# Engineering a nanobody against a cyprinid CARD protein

The starting design is a 117-residue nanobody (VHH) directed at a CARD domain-containing protein from Cyprinidae, possibly a single domain of it.

Target sequence: NFEKFGSKTVLKLKQSVILVIRVKMVMPIVDELRSGGMLEWEPYCKIRAADTNQKKMRELYEVLHSGGDKVKSAFYSQLEMQEPCLFRDLGKAP

Starting nanobody: DVQLVESGGGVVQPGGSLRLSCVASGYIFKFDPLGWYRQAPGKEREKVAHIVDERYALYADSAKGRFTISRDESKNTVYLQMNSLRPEDTAAYYCRAIIVREEVIYWGQGTLVTVSS

Computed backbone of the complex, before any changes:
Amino acid sequence: NFEKFGSKTVLKLKQSVILVIRVKMVMPIVDELRSGGMLEWEPYCKIRAADTNQKKMRELYEVLHSGGDKVKSAFYSQLEMQEPCLFRDLGKAP
Amino acid sequence: DVQLVESGGGVVQPGGSLRLSCVASGYIFKFDPLGWYRQAPGKEREKVAHIVDERYALYADSAKGRFTISRDESKNTVYLQMNSLRPEDTAAYYCRAIIVREEVIYWGQGTLVTVSS
């Protein structure tokens, strides 16, 4: 068997504790999701009203878990844009 | 498994244009992000653009206004139209897919773009 170059990296995006603790740019991500039509007004307001980044992330995480694949994909895209070092760390091989 | 095959790279003059294509084989859900990254000699790999669907595309600052990403879901293909090319755009360009449900990233083998003055 001949194997060409190309790589596969396992992501650990479902580790909610790491996301809750380490995401610093929560509102920039949430604002872009809202602007992009991925987040409805009521959940947006609920996230904005939470008084710590950790609480904001917990609220956002619940929206992501109950949401469809499109909102999850948009979140991963925004996480990479806003928190590139964190995203890279999450994508390192196990 | 998913395979990504890039094409469209080559040598062009400054100010020229190229269109990169990336055909994905295997299972890709239509909202799984597809994108383009590049790596110039001696530099770290950097994002150029990626797309979730026709209404949700993100660009690096270096690409805005000159590059356009699009996808054709019927052909499982993502495109990068590169206009007004500059020597600093010289790099290997890699297609990338995030398969959200599997929590896996796949990379293509790359296609070389050279912009020479």

Numbering is sequential along each chain rather than by an antibody scheme. The nanobody's CDR1 and CDR2 lie against a helical face of the target, running from Asp69 to Met81. CDR3 reaches this face too, and pairs its backbone with the target strand from Lys8 to Leu11. Binder Asp53, Arg96 and Arg101 form salt bridges with target Lys70, Glu80 and Asp69, respectively.

All structures and effects on binding here are computational judgments, not measurements. Each step mutates the best design so far, called the working design, and is compared with it.

## Step 1: Leu58→Ile

Incorporating Leu58→Ile is predicted to leave affinity unchanged. In CDR2, both isomers rest against target Ser77 and Met81, so the position of the side-chain branch seems unimportant. The working design keeps leucine.

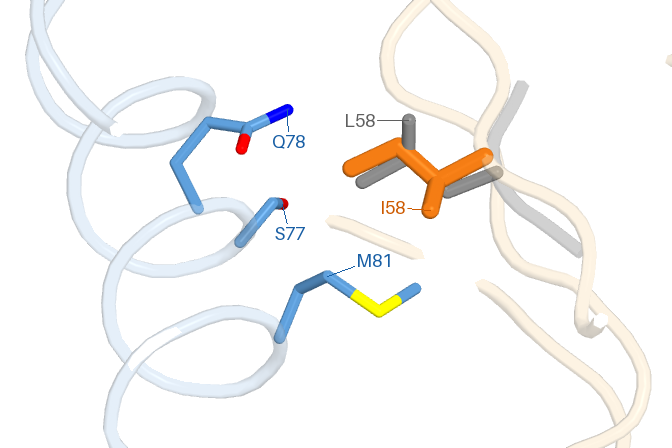
Leu58→Ile beside target Ser77, Gln78 and Met81, with the old side chain gray, the new one orange and target residues blue. In every panel, a dashed line is a polar contact in that particular model; some don't hold up in repeat predictions, and the text doesn't count them.

## Step 2: Arg55→Tyr/Val104→Thr

With Arg55→Tyr/Val104→Thr, the nanobody is expected to bind as before. Tyr55 removes a positive CDR2 charge near target Lys70 but finds no lasting contact. In CDR3, threonine lies against target Lys8 as the similarly shaped valine does. Binder Arg45 and Trp107 also reach target Phe5, with no net benefit, and neither mutation is kept.

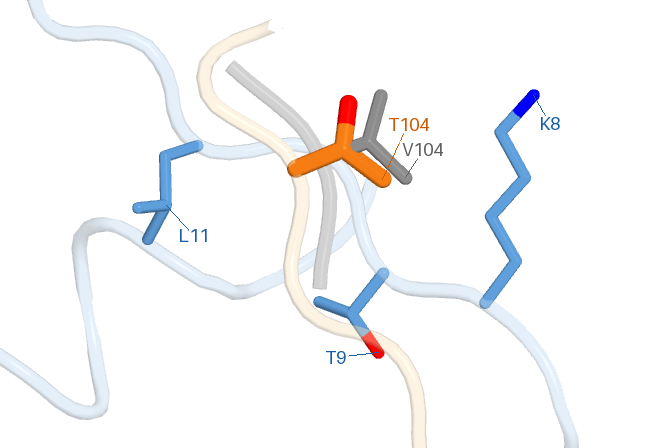
Val104→Thr with target Lys8, Thr9 and Leu11.

## Step 3: Arg101→Lys

Carrying Arg101→Lys, the binder is predicted to bind like the working design. This CDR3 position stays positive but loses its salt bridge to target Asp69, which suggests the bridge is dispensable. Arginine stays.

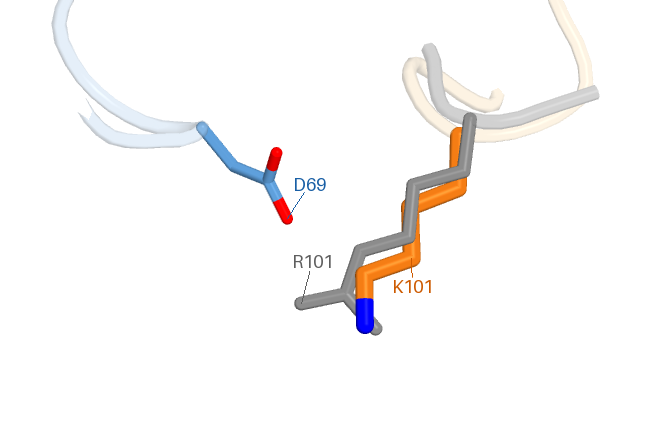
Arg101→Lys with target Asp69.

## Step 4: Arg101→Trp

Incorporating Arg101→Trp is predicted to reduce affinity sharply, and the complex can no longer be modelled reliably. Losing the bridge to target Asp69 is an unlikely explanation, since lysine loses it too. The position may need a positive charge, or a flexible chain rather than a bulky ring. The mutation is discarded.

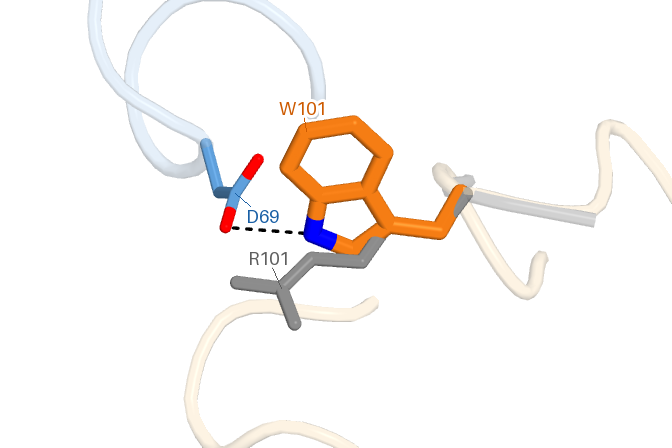
Arg101→Trp with target Asp69.

## Step 5: Tyr106→His

With Tyr106→His, modelled binding is much as before. The smaller CDR3 ring still lies against target Lys8, so either ring appears to serve. Added contacts from binder Arg45 to target Phe5 and binder Tyr56 to target Gln78 bring no evident gain. Tyrosine remains.

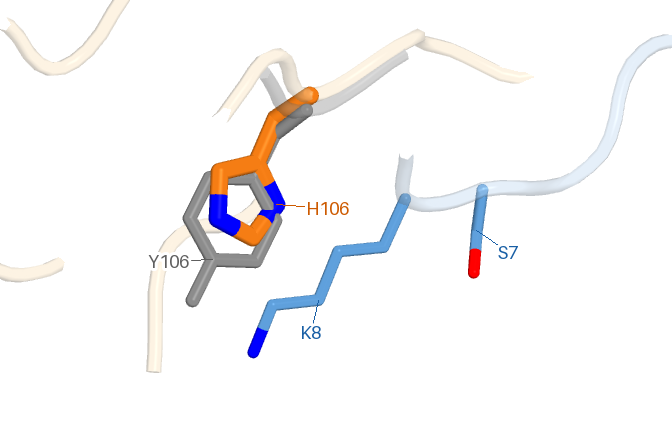
Tyr106→His with target Ser7 and Lys8.

## Step 6: Pro33→Leu

Carrying Pro33→Leu, the binder is predicted to bind better than the working design. Proline in CDR1 touches target Ser73, whereas leucine reaches Tyr76 and Ser77, one helical turn farther along. Burying its nonpolar side chain there probably improves the fit.

The surroundings adjust as well. Binder Phe31 and Arg101 settle against target Asp69, and binder His50 against target Glu80, while binder Lys47 gives up its salt bridge to that glutamate. Leu33 enters the working design.

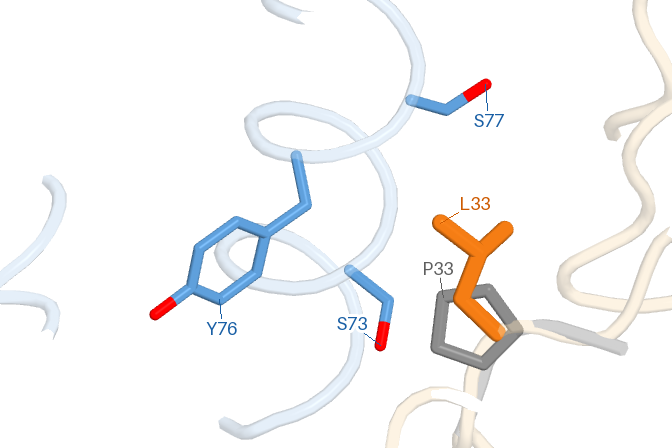
Pro33→Leu with target Ser73, Tyr76 and Ser77.

## Step 7: Asp53→Arg

Incorporating Asp53→Arg is predicted to weaken binding greatly. Aspartate in CDR2 forms a salt bridge with target Lys70, while arginine scarcely reaches that lysine and shares its charge. The disturbance appears to spread, as binder Trp107 loses its backbone hydrogen bond to target Ser7. Aspartate is retained.

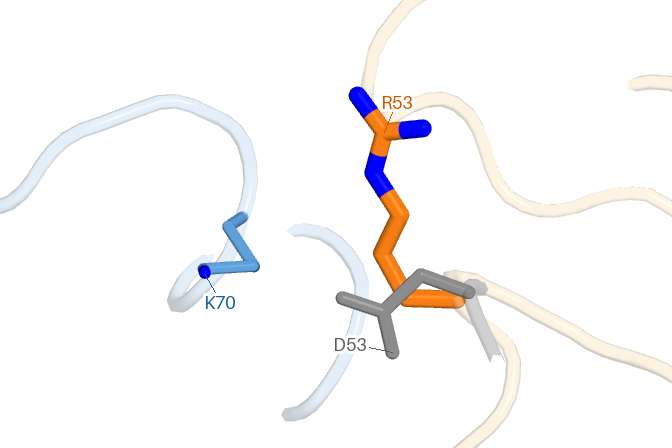
Asp53→Arg with target Lys70.

## Step 8: Leu33→Tyr

With Leu33→Tyr, the nanobody is expected to bind far less readily. Tyrosine keeps leucine's contacts with target Tyr76 and Ser77, touches Ser73 and adds a hydrogen bond to Glu80. These contacts do not explain the loss, although the ring may be too bulky to sit comfortably against the helix. Leucine stays.

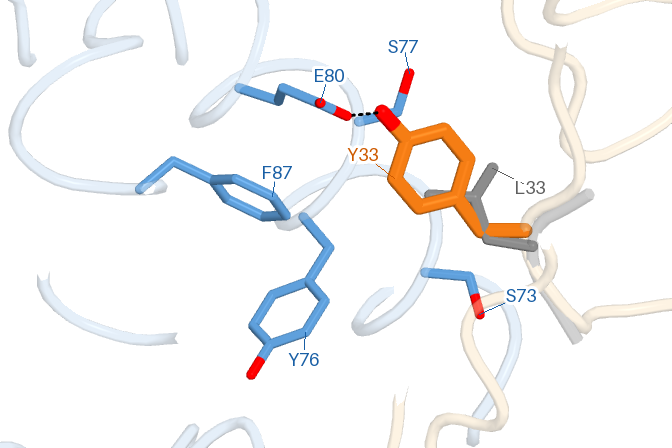
Leu33→Tyr with target Ser73, Tyr76, Ser77, Glu80 and Phe87.

## Step 9: Ile98→Leu

Carrying Ile98→Leu, the binder is predicted to outperform the working design. Both isomers at this CDR3 position meet the hydrophobic patch of target Leu11, Tyr76 and Phe87. With the same partners, the gain may reflect shape, as leucine branches farther from the backbone. Binder Trp107 also gains contact with target Ser7, while binder Gln109 leaves target Phe5. Leu98 is carried forward.

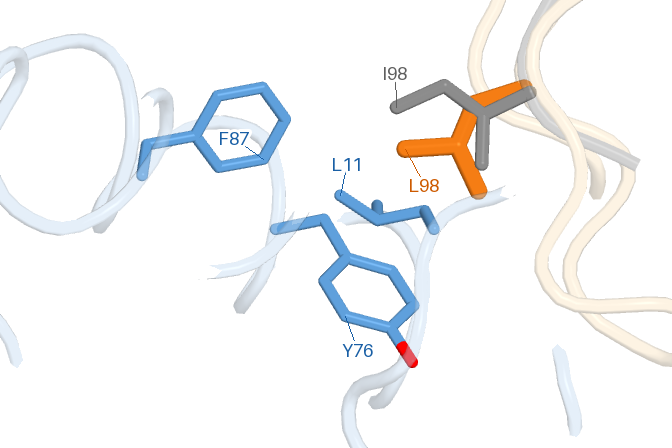
Ile98→Leu with target Leu11, Tyr76 and Phe87.

## Step 10: Val52→Gln/Glu103→Lys

Incorporating Val52→Gln/Glu103→Lys is predicted to reduce affinity severely, leaving the binding arrangement uncertain. In the working design, CDR2's Val52 fits against target Lys70 and Ser73. CDR3's Glu103 pairs its backbone with target Leu11, touches Leu13 and Lys14, and hydrogen-bonds to Tyr76. A longer polar chain at 52 or a positive charge near target Lys14 could be responsible, but the effects cannot be separated. Both mutations are dropped.

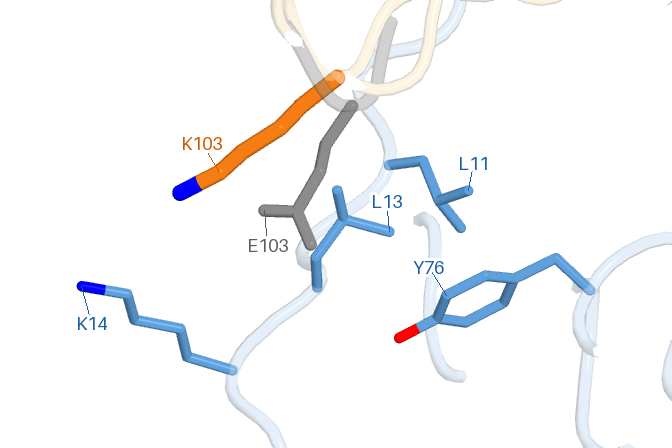
Glu103→Lys with target Leu11, Leu13, Lys14 and Tyr76.

## Step 11: Glu103→Pro

With Glu103→Pro, predicted binding holds steady. Proline preserves the backbone hydrogen bond to target Leu11, presumably through its carbonyl, and lies against Leu11, Lys14 and Tyr76. Neither the negative charge nor the hydrogen bond to target Tyr76 therefore seems essential. The working design keeps glutamate.

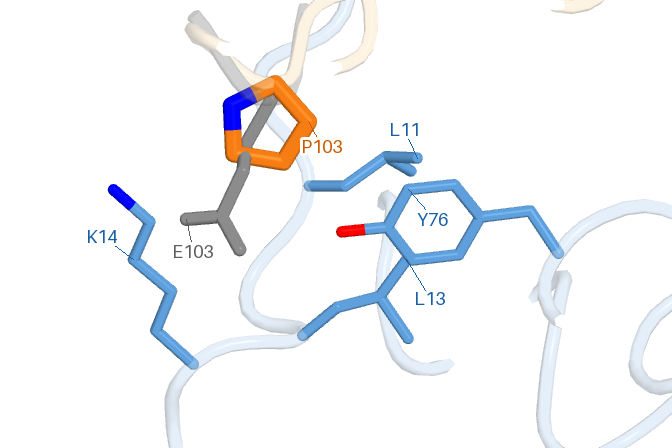
Glu103→Pro with target Leu11, Leu13, Lys14 and Tyr76.

## Step 12: Leu33→Phe

Carrying Leu33→Phe, the binder is predicted to bind far worse than the working design. Phenylalanine retains target Tyr76 but loses Ser77 and the backbone hydrogen bond to Ser73. Binder Val52 also loses target Lys70 and Ser73, and binder Tyr56 loses target Gly36. Together with the tyrosine result, this suggests that an aromatic ring is too large here. Leucine remains.

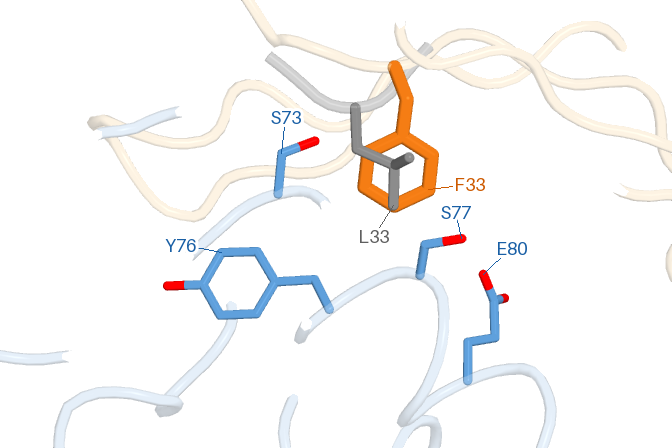
Leu33→Phe with target Ser73, Tyr76, Ser77 and Glu80.

## Step 13: Phe31→Asn

Incorporating Phe31→Asn is not expected to alter affinity. The small polar residue in CDR1 still meets target Asp69 and Lys70 and keeps the backbone hydrogen bond to Ser73. The ring appears unnecessary beside these charged residues, but with no gain the mutation is not adopted.

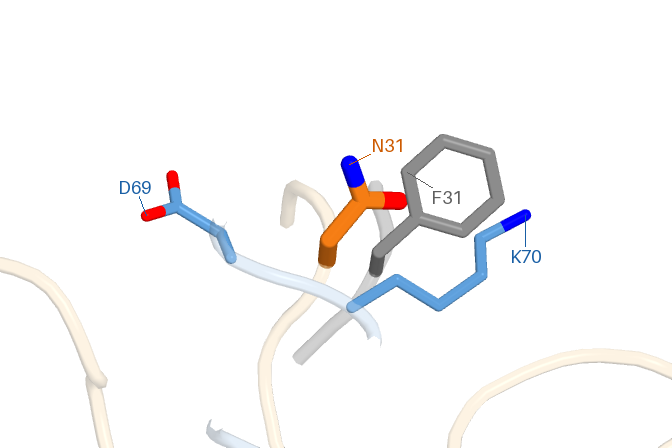
Phe31→Asn with target Asp69 and Lys70.

## Step 14: Phe31→Asp/Ile99→Leu

With Phe31→Asp/Ile99→Leu, the nanobody is predicted to bind more readily. Asp31 preserves the contacts with target Asp69, Lys70 and Ser73. Its charge might suit target Lys70, though no salt bridge appears and the acidic Asp69 is also close. Position 99 has no persistent target contact as either isomer, so any effect is probably indirect, through CDR3's shape. Neither mutation can be credited alone, and both join the working design.

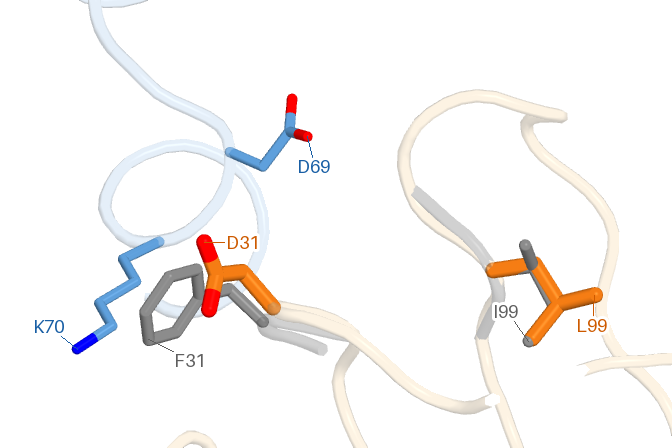
Phe31→Asp/Ile99→Leu with target Asp69 and Lys70.

## Step 15: Asp53→Arg

Carrying Asp53→Arg in this updated background, the binder is predicted to bind far worse. The salt bridge to target Lys70 gives way to two positive charges close together, and a new bridge from binder Asp1 to target Lys8 does not compensate. Agreement with step 7 supports the inference that charge pairing matters here. Aspartate stays.

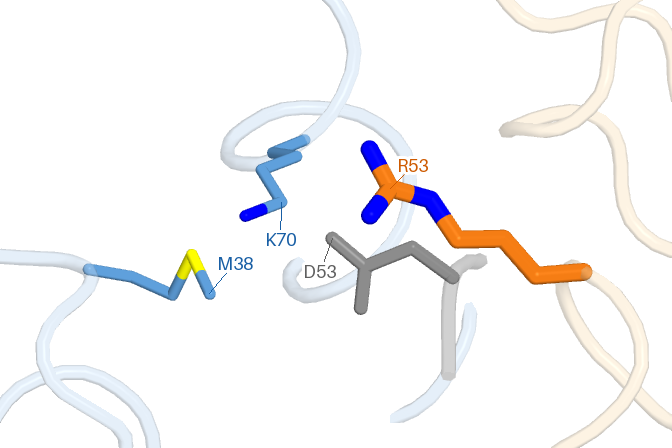
Asp53→Arg with target Met38 and Lys70.

## Step 16: Leu58→Phe

Incorporating Leu58→Phe leaves predicted affinity about the same. The ring rests on target Met81, as leucine does. Binder Lys47 regains its bridge to target Glu80, while binder Leu33 loses target Ser73 and binder Val52 loses target Lys70. Position 58 seems to accept varied hydrophobic shapes, and leucine is kept.

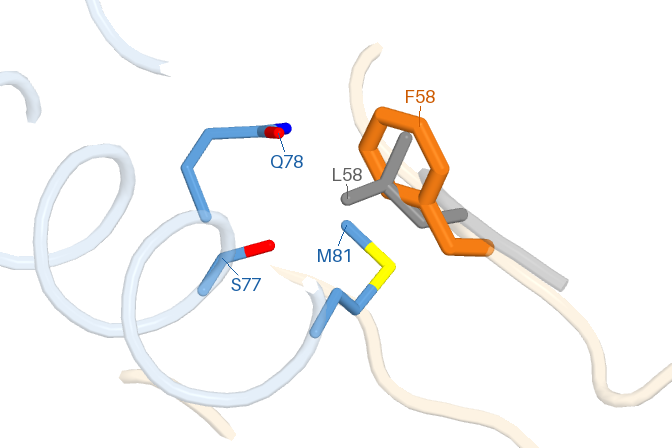
Leu58→Phe with target Ser77, Gln78 and Met81.

## Step 17: Tyr56→Gln/Glu103→Ala

With Tyr56→Gln/Glu103→Ala, the nanobody is expected to bind far less readily. CDR2's Tyr56 covers target Gly36, Met38 and Ala74 and hydrogen-bonds to Gln78, whereas glutamine holds none of these contacts. Ala103 keeps only the backbone bond to target Leu11, losing the packing there and the hydrogen bonds to Leu13 and Tyr76. Proline's tolerance at 103 makes the missing tyrosine the likelier cause, but alanine also packs less than proline, so both may contribute. Neither is kept.

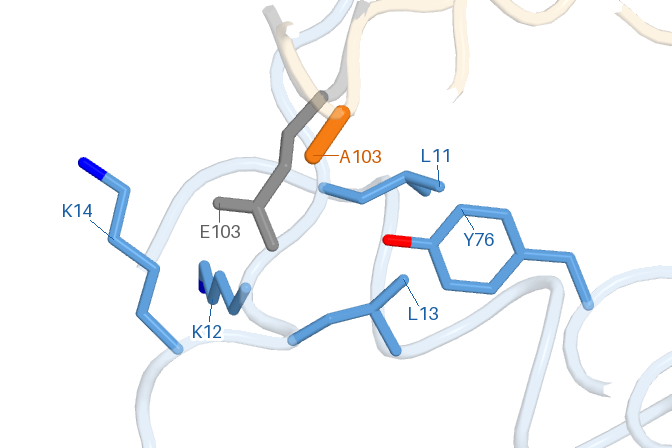
Glu103→Ala with target Leu11, Lys12, Leu13, Lys14 and Tyr76.

## The resulting design

The best design is the one from step 14, carrying Phe31→Asp/Pro33→Leu/Ile98→Leu/Ile99→Leu. It is predicted to bind far better than the starting nanobody, and its interface is modelled with confidence.

Final sequence: DVQLVESGGGVVQPGGSLRLSCVASGYIFKDDLLGWYRQAPGKEREKVAHIVDERYALYADSAKGRFTISRDESKNTVYLQMNSLRPEDTAAYYCRALLVREEVIYWGQGTLVTVSS

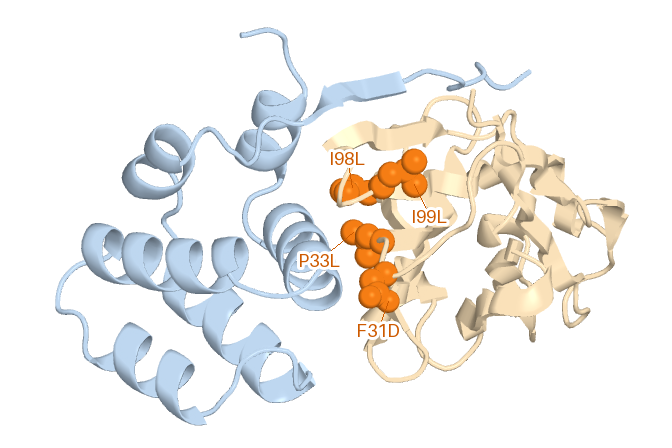
The final complex, with the target pale blue, the binder pale orange and side chains that differ from the start as orange spheres.

## What this target wants from a binder

The predictions favor well-fitted aliphatic side chains at the core of the interface: leucine at binder position 33 against target Ser73, Tyr76 and Ser77, and leucine at 98 against target Leu11, Tyr76 and Phe87. They also favor aspartate at 53 opposite target Lys70, and arginine or lysine at 101. Asp31 and Leu99 are supported as a pair.

Binder Val52 and Tyr56 are prudent to keep, although each is changed only alongside another mutation. The final model also holds target Glu80 through binder Tyr37 and Arg96, and pairs the backbones of binder residues 103, 105 and 107 with target Leu11, Thr9 and Ser7. Position 58 accepts several hydrophobic residues, 106 accepts histidine and 103 accepts proline.

The predictions argue against aromatic rings at 33, arginine at 53, tryptophan at 101, and the combinations Val52→Gln/Glu103→Lys and Tyr56→Gln/Glu103→Ala. On this surface, they appear to reward matching shape and charge more than simply adding contacts.